# Minibinder variants against a Lactobacillales DUF1659 protein

The binder covers one helical face and the flanking loops of a DUF1659 domain-containing protein from Lactobacillales. Along this surface, phenylalanine and leucine side chains lie among lysines and acidic residues, with asparagines in a loop at one end.

Target sequence: MDEAKKLHAETSERKVKYDVALDDGKTKTYTLSKINVNLSYEDMDFLVRKIAKLQDVGEVTAIYEVQMNMIH

Starting binder sequence: SEKELREILQKEGILVVNKMKSMTIPEMKTEAEDAEKAYKEAIESGEEVLRIVAYSKFAVAIGYWALEVNRRFEAANQ

This is the structural model for those sequences.
Amino acid sequence: MDEAKKLHAETSERKVKYDVALDDGKTKTYTLSKINVNLSYEDMDFLVRKIAKLQDVGEVTAIYEVQMNMIH
Amino acid sequence: SEKELREILQKEGILVVNKMKSMTIPEMKTEAEDAEKAYKEAIESGEEVLRIVAYSKFAVAIGYWALEVNRRFEAANQ
């Protein structure tokens, strides 16, 4: 039984966004672009929290993954 | 001076990388955490040069760890 060529999805770009709590109770969102597509969620959490420390921007309250997948 | 600070930052960055080259990934995380502690202490000192140098070393440690995680993952999937 032959199968015709099927379309596939391949991750072409991975971004991480993170929310930081500000002193006034508001939230600010930051983006890390061109993140390693193979980074585990545990390593992503570590990275984001250390980046936030370097930036001195406050406590990270949420972390999001955004992927661009190319269909070909 | 600015030139002297630039030379210090380059030297310290190279030392961080050379130290971390021989580490496992978990050891690199510990190294980055230690660099974070040193940065916090430098902030508390109030001395600008110490803060700048410690910031740079912390940033280099995080950057190197992230690059090595990726490099070793790609090698394992060859």
């Amino acid at each position: 039984m032959d199968e015709a060529k099927k379309l596939h999805a391949e991750t072409s770009e991975r971004k991480v966004k993170y929310d930081v709590a500000l002193d006034d109770g508001k939230t600010k969102t930051y983006t890390l672009s061109k993140i390693n597509v193979n980074l585990s969620y545990e390593d992503m959490d570590f990275l984001v929290r250390k980046i936030a420390k370097l930036q001195d921007v406050g406590e990270v309250t949420a972390i999001y993954e955004v992927q661009m997948n190319m269909i070909h | 001076s600015e030139k002297e600070l630039r030379e210090i930052l380059q030297k310290e960055g190279i030392l961080v990388v050379n130290k971390m080259k021989s580490m496992t990934i978990p050891e690199m995380k510990t190294e980055a955490e230690d660099a974070e502690k040193a940065y916090k202490e430098a902030i508390e000192s109030g001395e600008e040069v110490l803060r700048i140098v410690a910031y740079s070393k912390f940033a280099v440690a995080i950057g190197y760890w992230a690059l090595e995680v990726n490099r070793r993952f790609e090698a394992a999937n060859q």

The 78-residue minibinder meets the target with its second and third helices. All structures here are computer models, and every effect on binding is a prediction drawn from those models, with nothing measured.

## 1. Tyr55 to Lys

Changing Tyr55 to Lys in binder helix 3 is predicted to be beneficial. Both side chains rest against target Leu54, so the contacts do not explain the gain, though lysine may suit a partly exposed site by combining a hydrocarbon stem with a charged tip. Lys55 is carried forward.

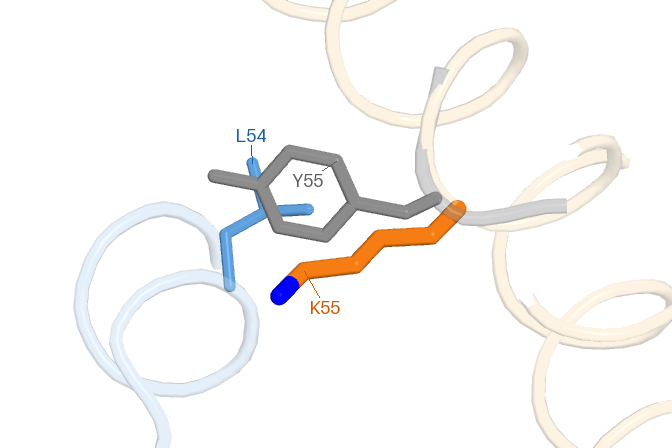
Binder Tyr55 to Lys, with the old side chain in gray, the new one in orange and target Leu54 in blue. In every panel, a dashed line is a polar contact in that particular model; the discussion ignores those that don't recur across predictions.

## 2. Phe58 to Val

The substitution of Phe58 to Val in helix 3 is expected to reduce affinity sharply. The ring lies against target Lys50 and Leu54, and with valine the binder cannot be placed reliably. A short, branched side chain probably cannot fill the same space. Phe58 stays.

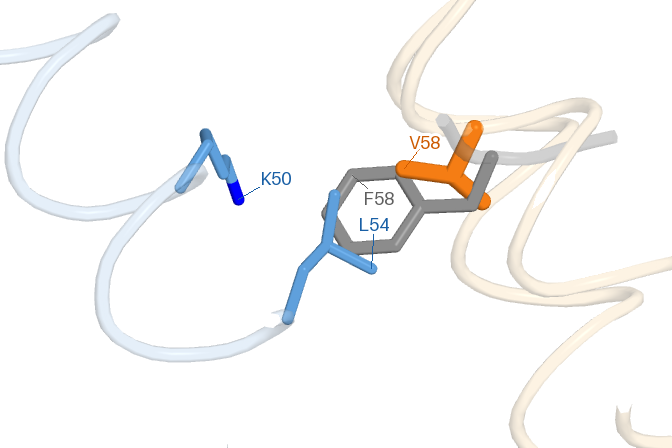
Binder Phe58 to Val, beside target Lys50 and Leu54.

## 3. Lys40 to Gln

With Lys40 to Gln in helix 2, the modelled interface improves. Lys40 holds a positive charge near target Lys53, whereas neutral glutamine hydrogen-bonds to it. Binder Tyr39 and Phe58 also come to rest against Lys53. Trading repulsion for a polar partner is the likely benefit, and this becomes the best design so far.

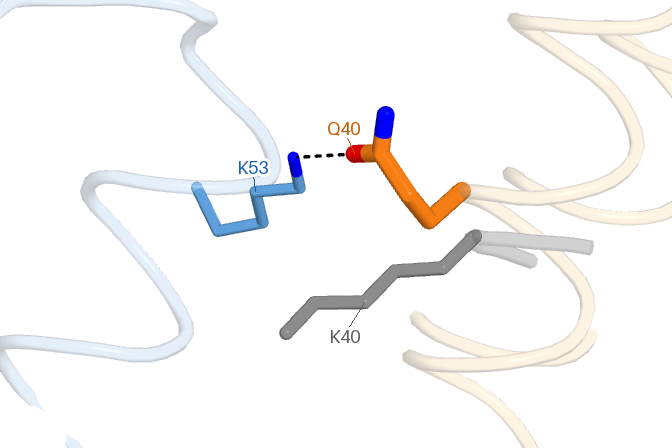
Binder Lys40 to Gln, next to target Lys53.

## 4. Glu33 to Asp and Phe58 to Gln

Combining Glu33 to Asp in helix 2 with Phe58 to Gln in helix 3 is predicted to be strongly deleterious. Beforehand, Glu33 touches target Phe46 and Phe58 spans target Lys50, Lys53 and Leu54; afterwards, no dependable binding arrangement emerges. Design 2 makes the lost ring a plausible cause, but this pair does not separate the effects. Neither is kept.

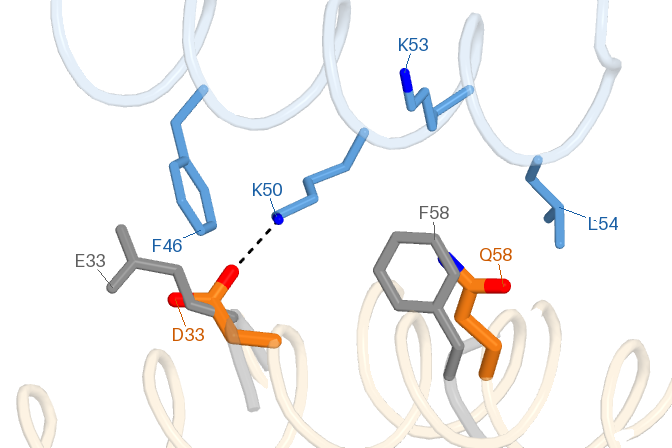
Binder Phe58 to Gln and Glu33 to Asp, with target Phe46, Lys50, Lys53 and Leu54.

## 5. Val16 to Ile and Trp65 to Phe

Val16 to Ile in helix 1, together with Trp65 to Phe in helix 3, is predicted to be neutral. Neither residue at position 16 contacts the target consistently. Phe65 keeps tryptophan's contacts with target Asp43 and Phe46 but loses Leu47, which binder Ala66 now touches. Binder Ala32 reaches target Phe46, while Tyr39 leaves target Lys53. These shifts may offset one another, and the best design so far is unchanged.

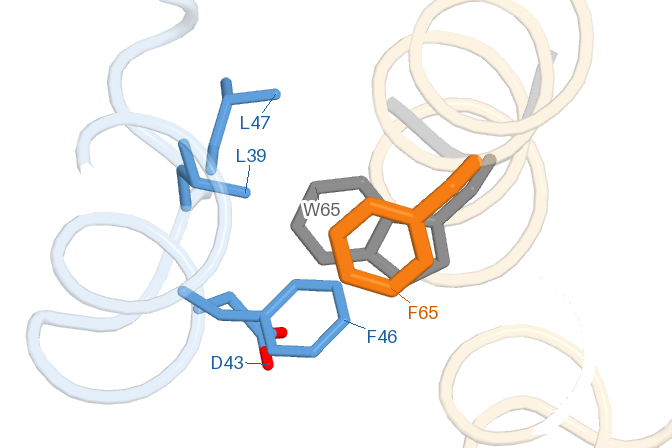
Binder Trp65 to Phe, with target Leu39, Asp43, Phe46 and Leu47.

## 6. Lys55 to Met

The modelled interface deteriorates with Lys55 to Met in helix 3. Lysine sits against target Leu54, which methionine only grazes. Binder Gln40 also loses its hydrogen bond to target Lys53, although Trp65 gains contact with target Leu39. Greater hydrophobicity apparently brings no better packing here, and Lys55 remains.

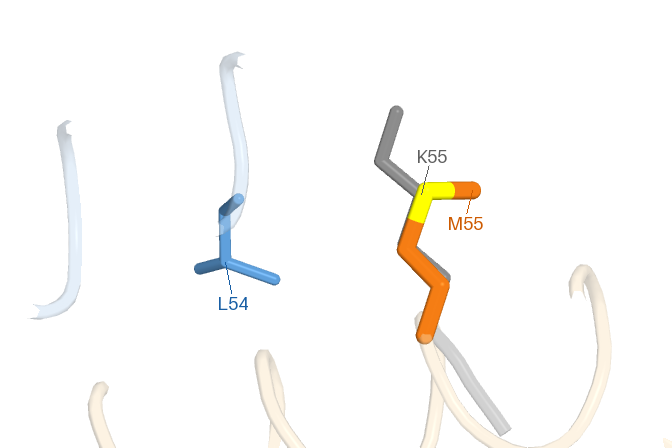
Binder Lys55 to Met, beside target Leu54.

## 7. Lys29 to Asn and Ala59 to Tyr

Pairing Lys29 to Asn in helix 2 with Ala59 to Tyr in helix 3 is expected to reduce affinity greatly. Asparagine gives up the salt bridge to target Asp43 and most contact with Phe46, while tyrosine, like alanine, touches target Leu54. Binder Tyr39 and Gln40 lose their interactions with target Lys53. New contacts, Ala32 with target Phe46 and a Glu33 salt bridge to target Lys50, do not compensate. Lost charge, added bulk or both could be responsible, and the pair is dropped.

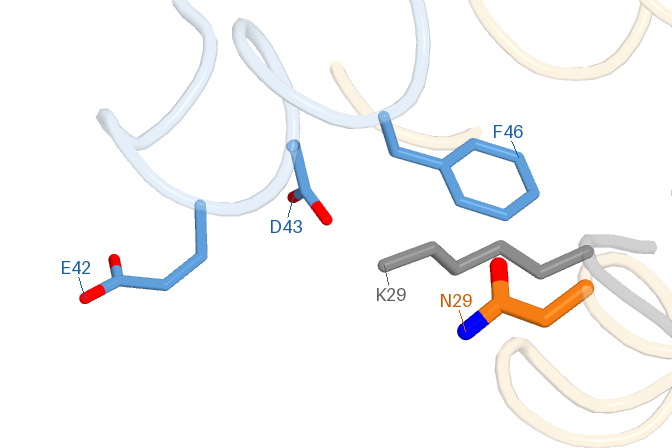
Binder Lys29 to Asn, near target Glu42, Asp43 and Phe46.

## 8. Phe58 to Glu

Phe58 to Glu in helix 3 is predicted to be highly deleterious. Packing across target Lys50, Lys53 and Leu54 gives way to an uncertain placement of the binder. An acid might seem suited to the lysines, but this position probably needs to cover their hydrocarbon stems and the leucine. Phenylalanine is retained.

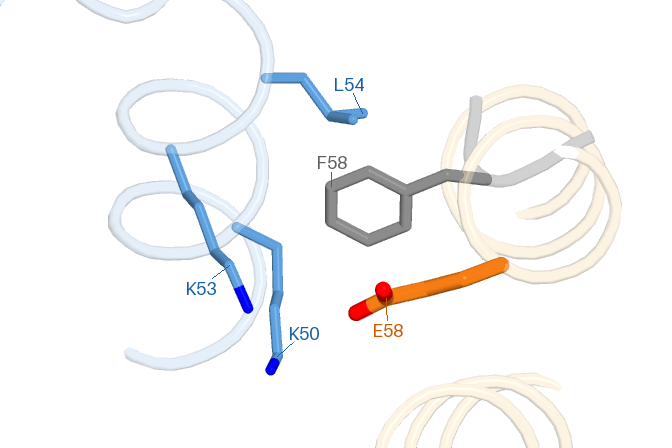
Binder Phe58 to Glu, with target Lys50, Lys53 and Leu54.

## 9. Glu36 to Arg

On changing Glu36 to Arg in helix 2, the modelled interface deteriorates severely. Glutamate lies along target Lys50 and forms a salt bridge with it; the arginine design yields no trustworthy complex. Reversing the charge likely turns attraction into repulsion, and Glu36 stays.

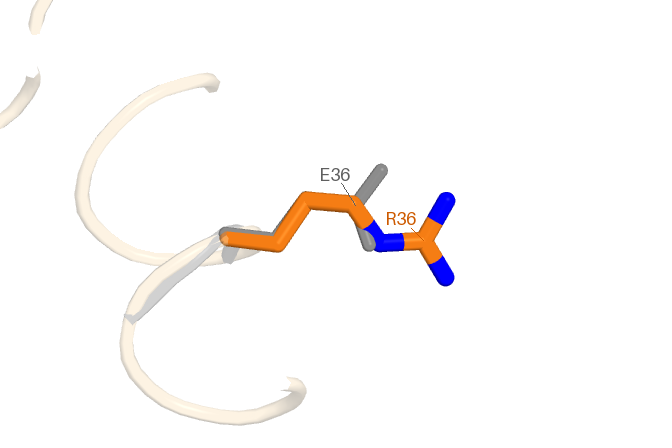
Binder Glu36 to Arg, with the old binder overlaid on the new pose and no target residue near enough to draw.

## 10. Ile62 to Gln and Val69 to Leu

Ile62 to Gln and Val69 to Leu, both in helix 3, are together expected to reduce affinity markedly. Ile62 contacts target Phe46 and Lys50, and Val69 contacts target Leu39, but the new design has no reliable docking position. A polar amide in a nonpolar site or crowding by leucine could each contribute. Neither is adopted.

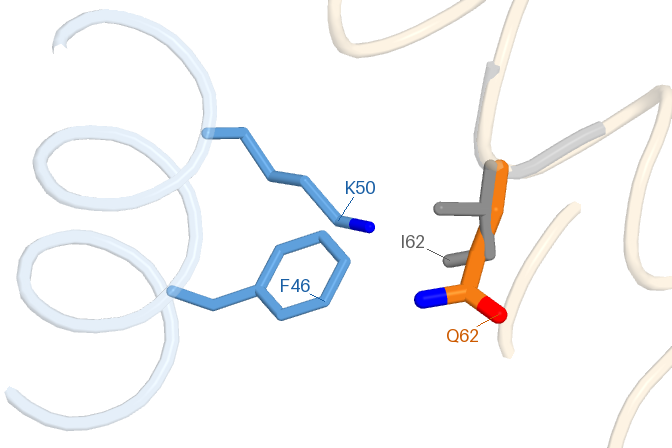
Binder Ile62 to Gln near target Phe46 and Lys50, with the old binder overlaid on the new pose.

## 11. Lys29 to Arg and Ile62 to Tyr

The design with Lys29 to Arg in helix 2 and Ile62 to Tyr in helix 3 is expected to have far lower affinity. Lys29 engages target Asp43 and Phe46, and Ile62 meets target Phe46 and Lys50; the new complex is too uncertain to assign contacts. Since arginine preserves the charge, tyrosine's bulk is the likelier problem, though it is not tested alone. Both are set aside.

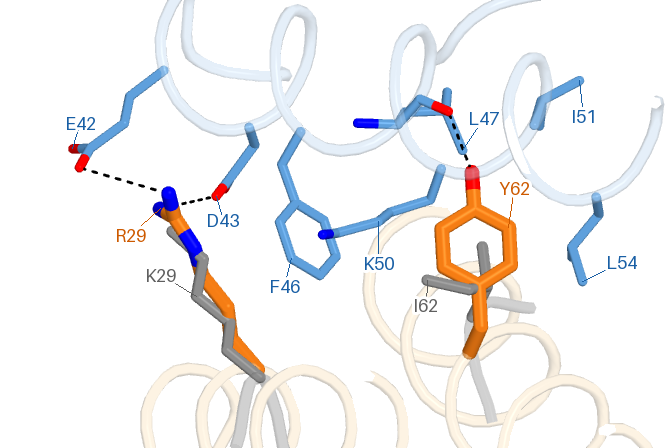
Binder Ile62 to Tyr and Lys29 to Arg, with target residues including Asp43, Phe46, Leu47 and Lys50.

## 12. Gln40 to Tyr and Ala66 to Thr

Gln40 to Tyr in helix 2 plus Ala66 to Thr in helix 3 is predicted to be deleterious. Tyrosine replaces the hydrogen bond to target Lys53 with a glancing contact, and binder Tyr39 loses its packing there. Threonine just brushes target Leu47, where alanine has no steady contact. Binder Asn70 gains a hydrogen bond to target Asn36, but the losses at Lys53 may outweigh it. Gln40 and Ala66 remain.

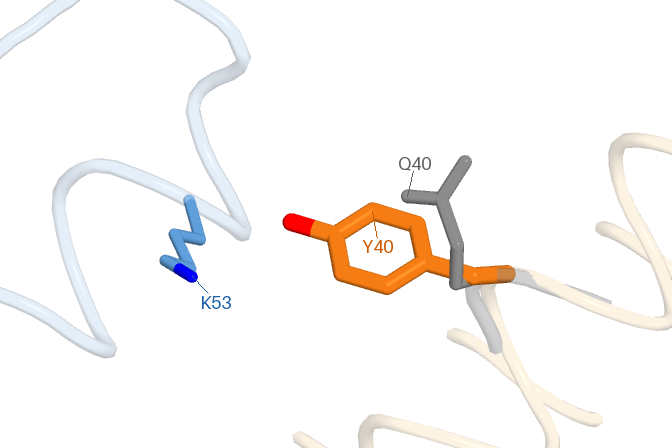
Binder Gln40 to Tyr, next to target Lys53.

## 13. Lys29 to Arg and Ile62 to Val

Lys29 to Arg in helix 2 with Ile62 to Val in helix 3 is expected to enhance affinity. Arginine keeps the salt bridge to target Asp43 and the contact with Phe46. Valine still touches target Lys50 but leaves Phe46, which binder Ala32 now meets. Target Asn36 gains a hydrogen bond with binder Asn70 and packing from Phe73, while binder Val69 leaves target Leu39.

Both substitutions are carried forward, with their shares of the gain unresolved. Design 11 differs only at position 62, which implicates its tyrosine in that result.

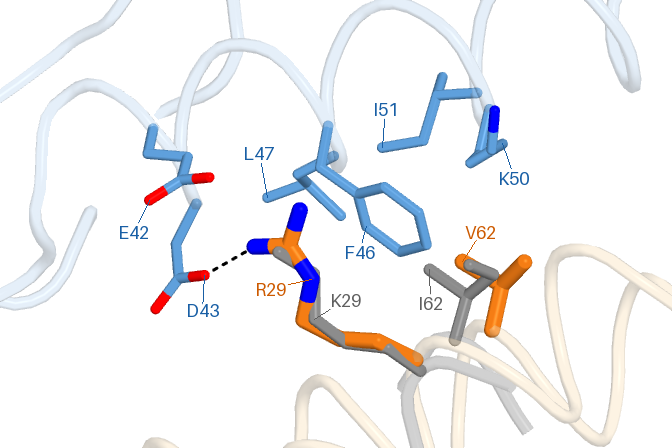
Binder Lys29 to Arg and Ile62 to Val, with target residues including Glu42, Asp43, Phe46 and Lys50.

## 14. Glu33 to Asp and Phe73 to Leu

With Glu33 to Asp in helix 2 and Phe73 to Leu in helix 3, the modelled interface improves. Aspartate stays against target Phe46 and adds a salt bridge to Lys50, while leucine preserves the ring's contacts with target Asn36, Asn38 and Leu39. Target Asp56 gains a hydrogen bond from binder Tyr39 and a salt bridge from Lys55, and binder Glu74 hydrogen-bonds to target Asn36. These polar contacts plausibly explain the gain, which belongs to the pair. Both enter the best design so far.

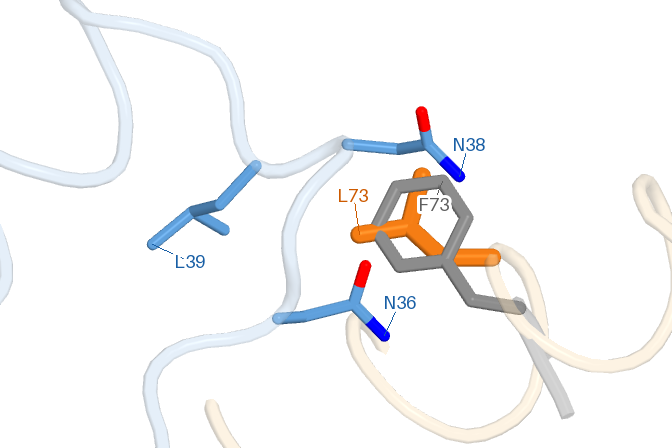
Binder Phe73 to Leu, beside target Asn36, Asn38 and Leu39.

## 15. Asp33 to Ser and Phe58 to Trp

Asp33 to Ser in helix 2 and Phe58 to Trp in helix 3 are jointly predicted to be strongly deleterious. Serine leaves target Phe46 and offers Lys50 a hydrogen bond in place of a salt bridge. Tryptophan retains target Lys53 and Leu54 but loses Lys50. Binder Glu36 gains a salt bridge to Lys53, yet Tyr39 and Gln40 lose their target interactions. The larger ring may displace its neighbors, and the missing charge may also matter. Neither is retained.

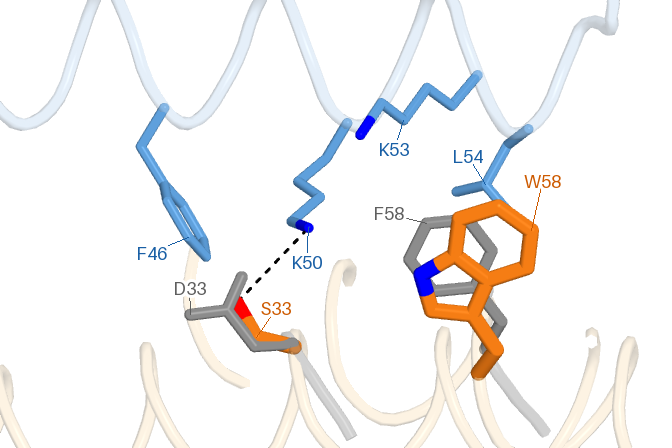
Binder Phe58 to Trp and Asp33 to Ser, with target Phe46, Lys50, Lys53 and Leu54.

## 16. Lys55 to Phe and Leu73 to Asn

After Lys55 to Phe and Leu73 to Asn, at opposite ends of helix 3, the modelled interface deteriorates sharply. Phenylalanine still touches target Leu54 but lacks lysine's hydrogen bond to that backbone and its salt bridge to target Asp56. Binder Tyr39 also loses its bond to Asp56. Asparagine keeps target Asn38 but lets go of Asn36 and Leu39. Either end could account for the decline, so neither is singled out; both substitutions are discarded.

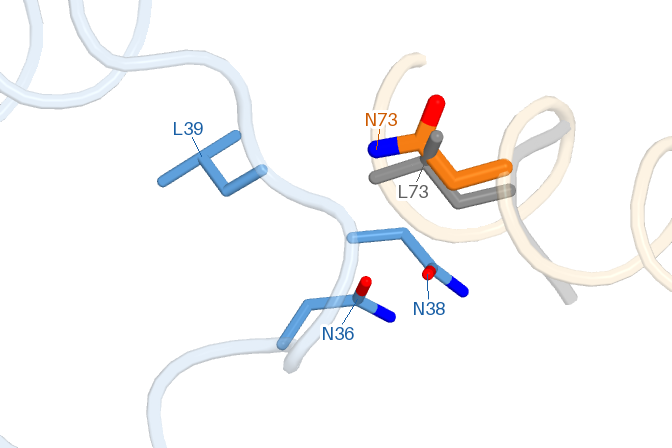
Binder Leu73 to Asn, with target Asn36, Asn38 and Leu39.

## 17. Asp33 to Phe and Trp65 to Thr

Combining Asp33 to Phe in helix 2 with Trp65 to Thr in helix 3 is expected to reduce affinity greatly. Phenylalanine touches target Phe46 and Lys50 without the salt bridge, and threonine keeps target Phe46 but loses Asp43 and Leu47. Binder Val69 and Ala66 respectively pick those up, but the bonds to target Asp56 vanish, as does Glu74's to target Asn36. Lost charge and reduced coverage may both contribute. The pair is not kept.

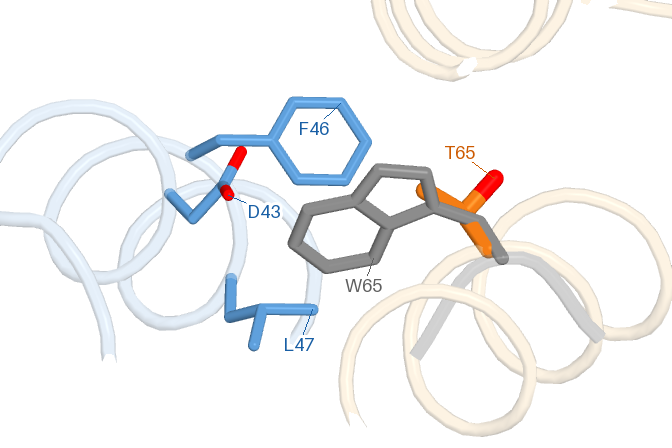
Binder Trp65 to Thr, beside target Asp43, Phe46 and Leu47.

## The best design and what the target favors

Design 14 is the best overall, with a confidently modelled interface and far better predicted binding than the start. It carries Lys29 to Arg, Glu33 to Asp, Lys40 to Gln, Tyr55 to Lys, Ile62 to Val and Phe73 to Leu.

Final binder sequence: SEKELREILQKEGILVVNKMKSMTIPEMRTEADDAEKAYQEAIESGEEVLRIVAKSKFAVAVGYWALEVNRRLEAANQ

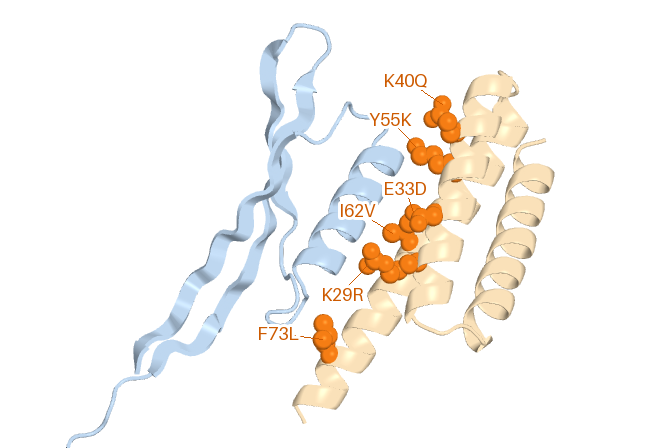
The final complex, with the target in pale blue, the binder in pale orange and side chains that differ from the start as orange spheres.

The predictions favor a closely fitted nonpolar face on binder helix 3. Phenylalanine at 58, over target Lys50, Lys53 and Leu54, has the clearest support. Paired substitutions suggest a compact aliphatic residue at 62, an aromatic at 65 over target Phe46, and a hydrophobic residue such as leucine at 73 against the target's asparagine loop.

Around that face, they favor complementary polar groups: a positive residue at binder position 29 for target Glu42 and Asp43, acids at 33 and 36 for target Lys50, glutamine at 40 for target Lys53, and lysine at 55 for target Leu54 and Asp56. They argue against positive charge at 36 or 40, hydrophobic replacements at 55, and small or polar residues at 58. Less directly, they also discourage extra bulk at 58 or 62 and small polar side chains at 65 or 73.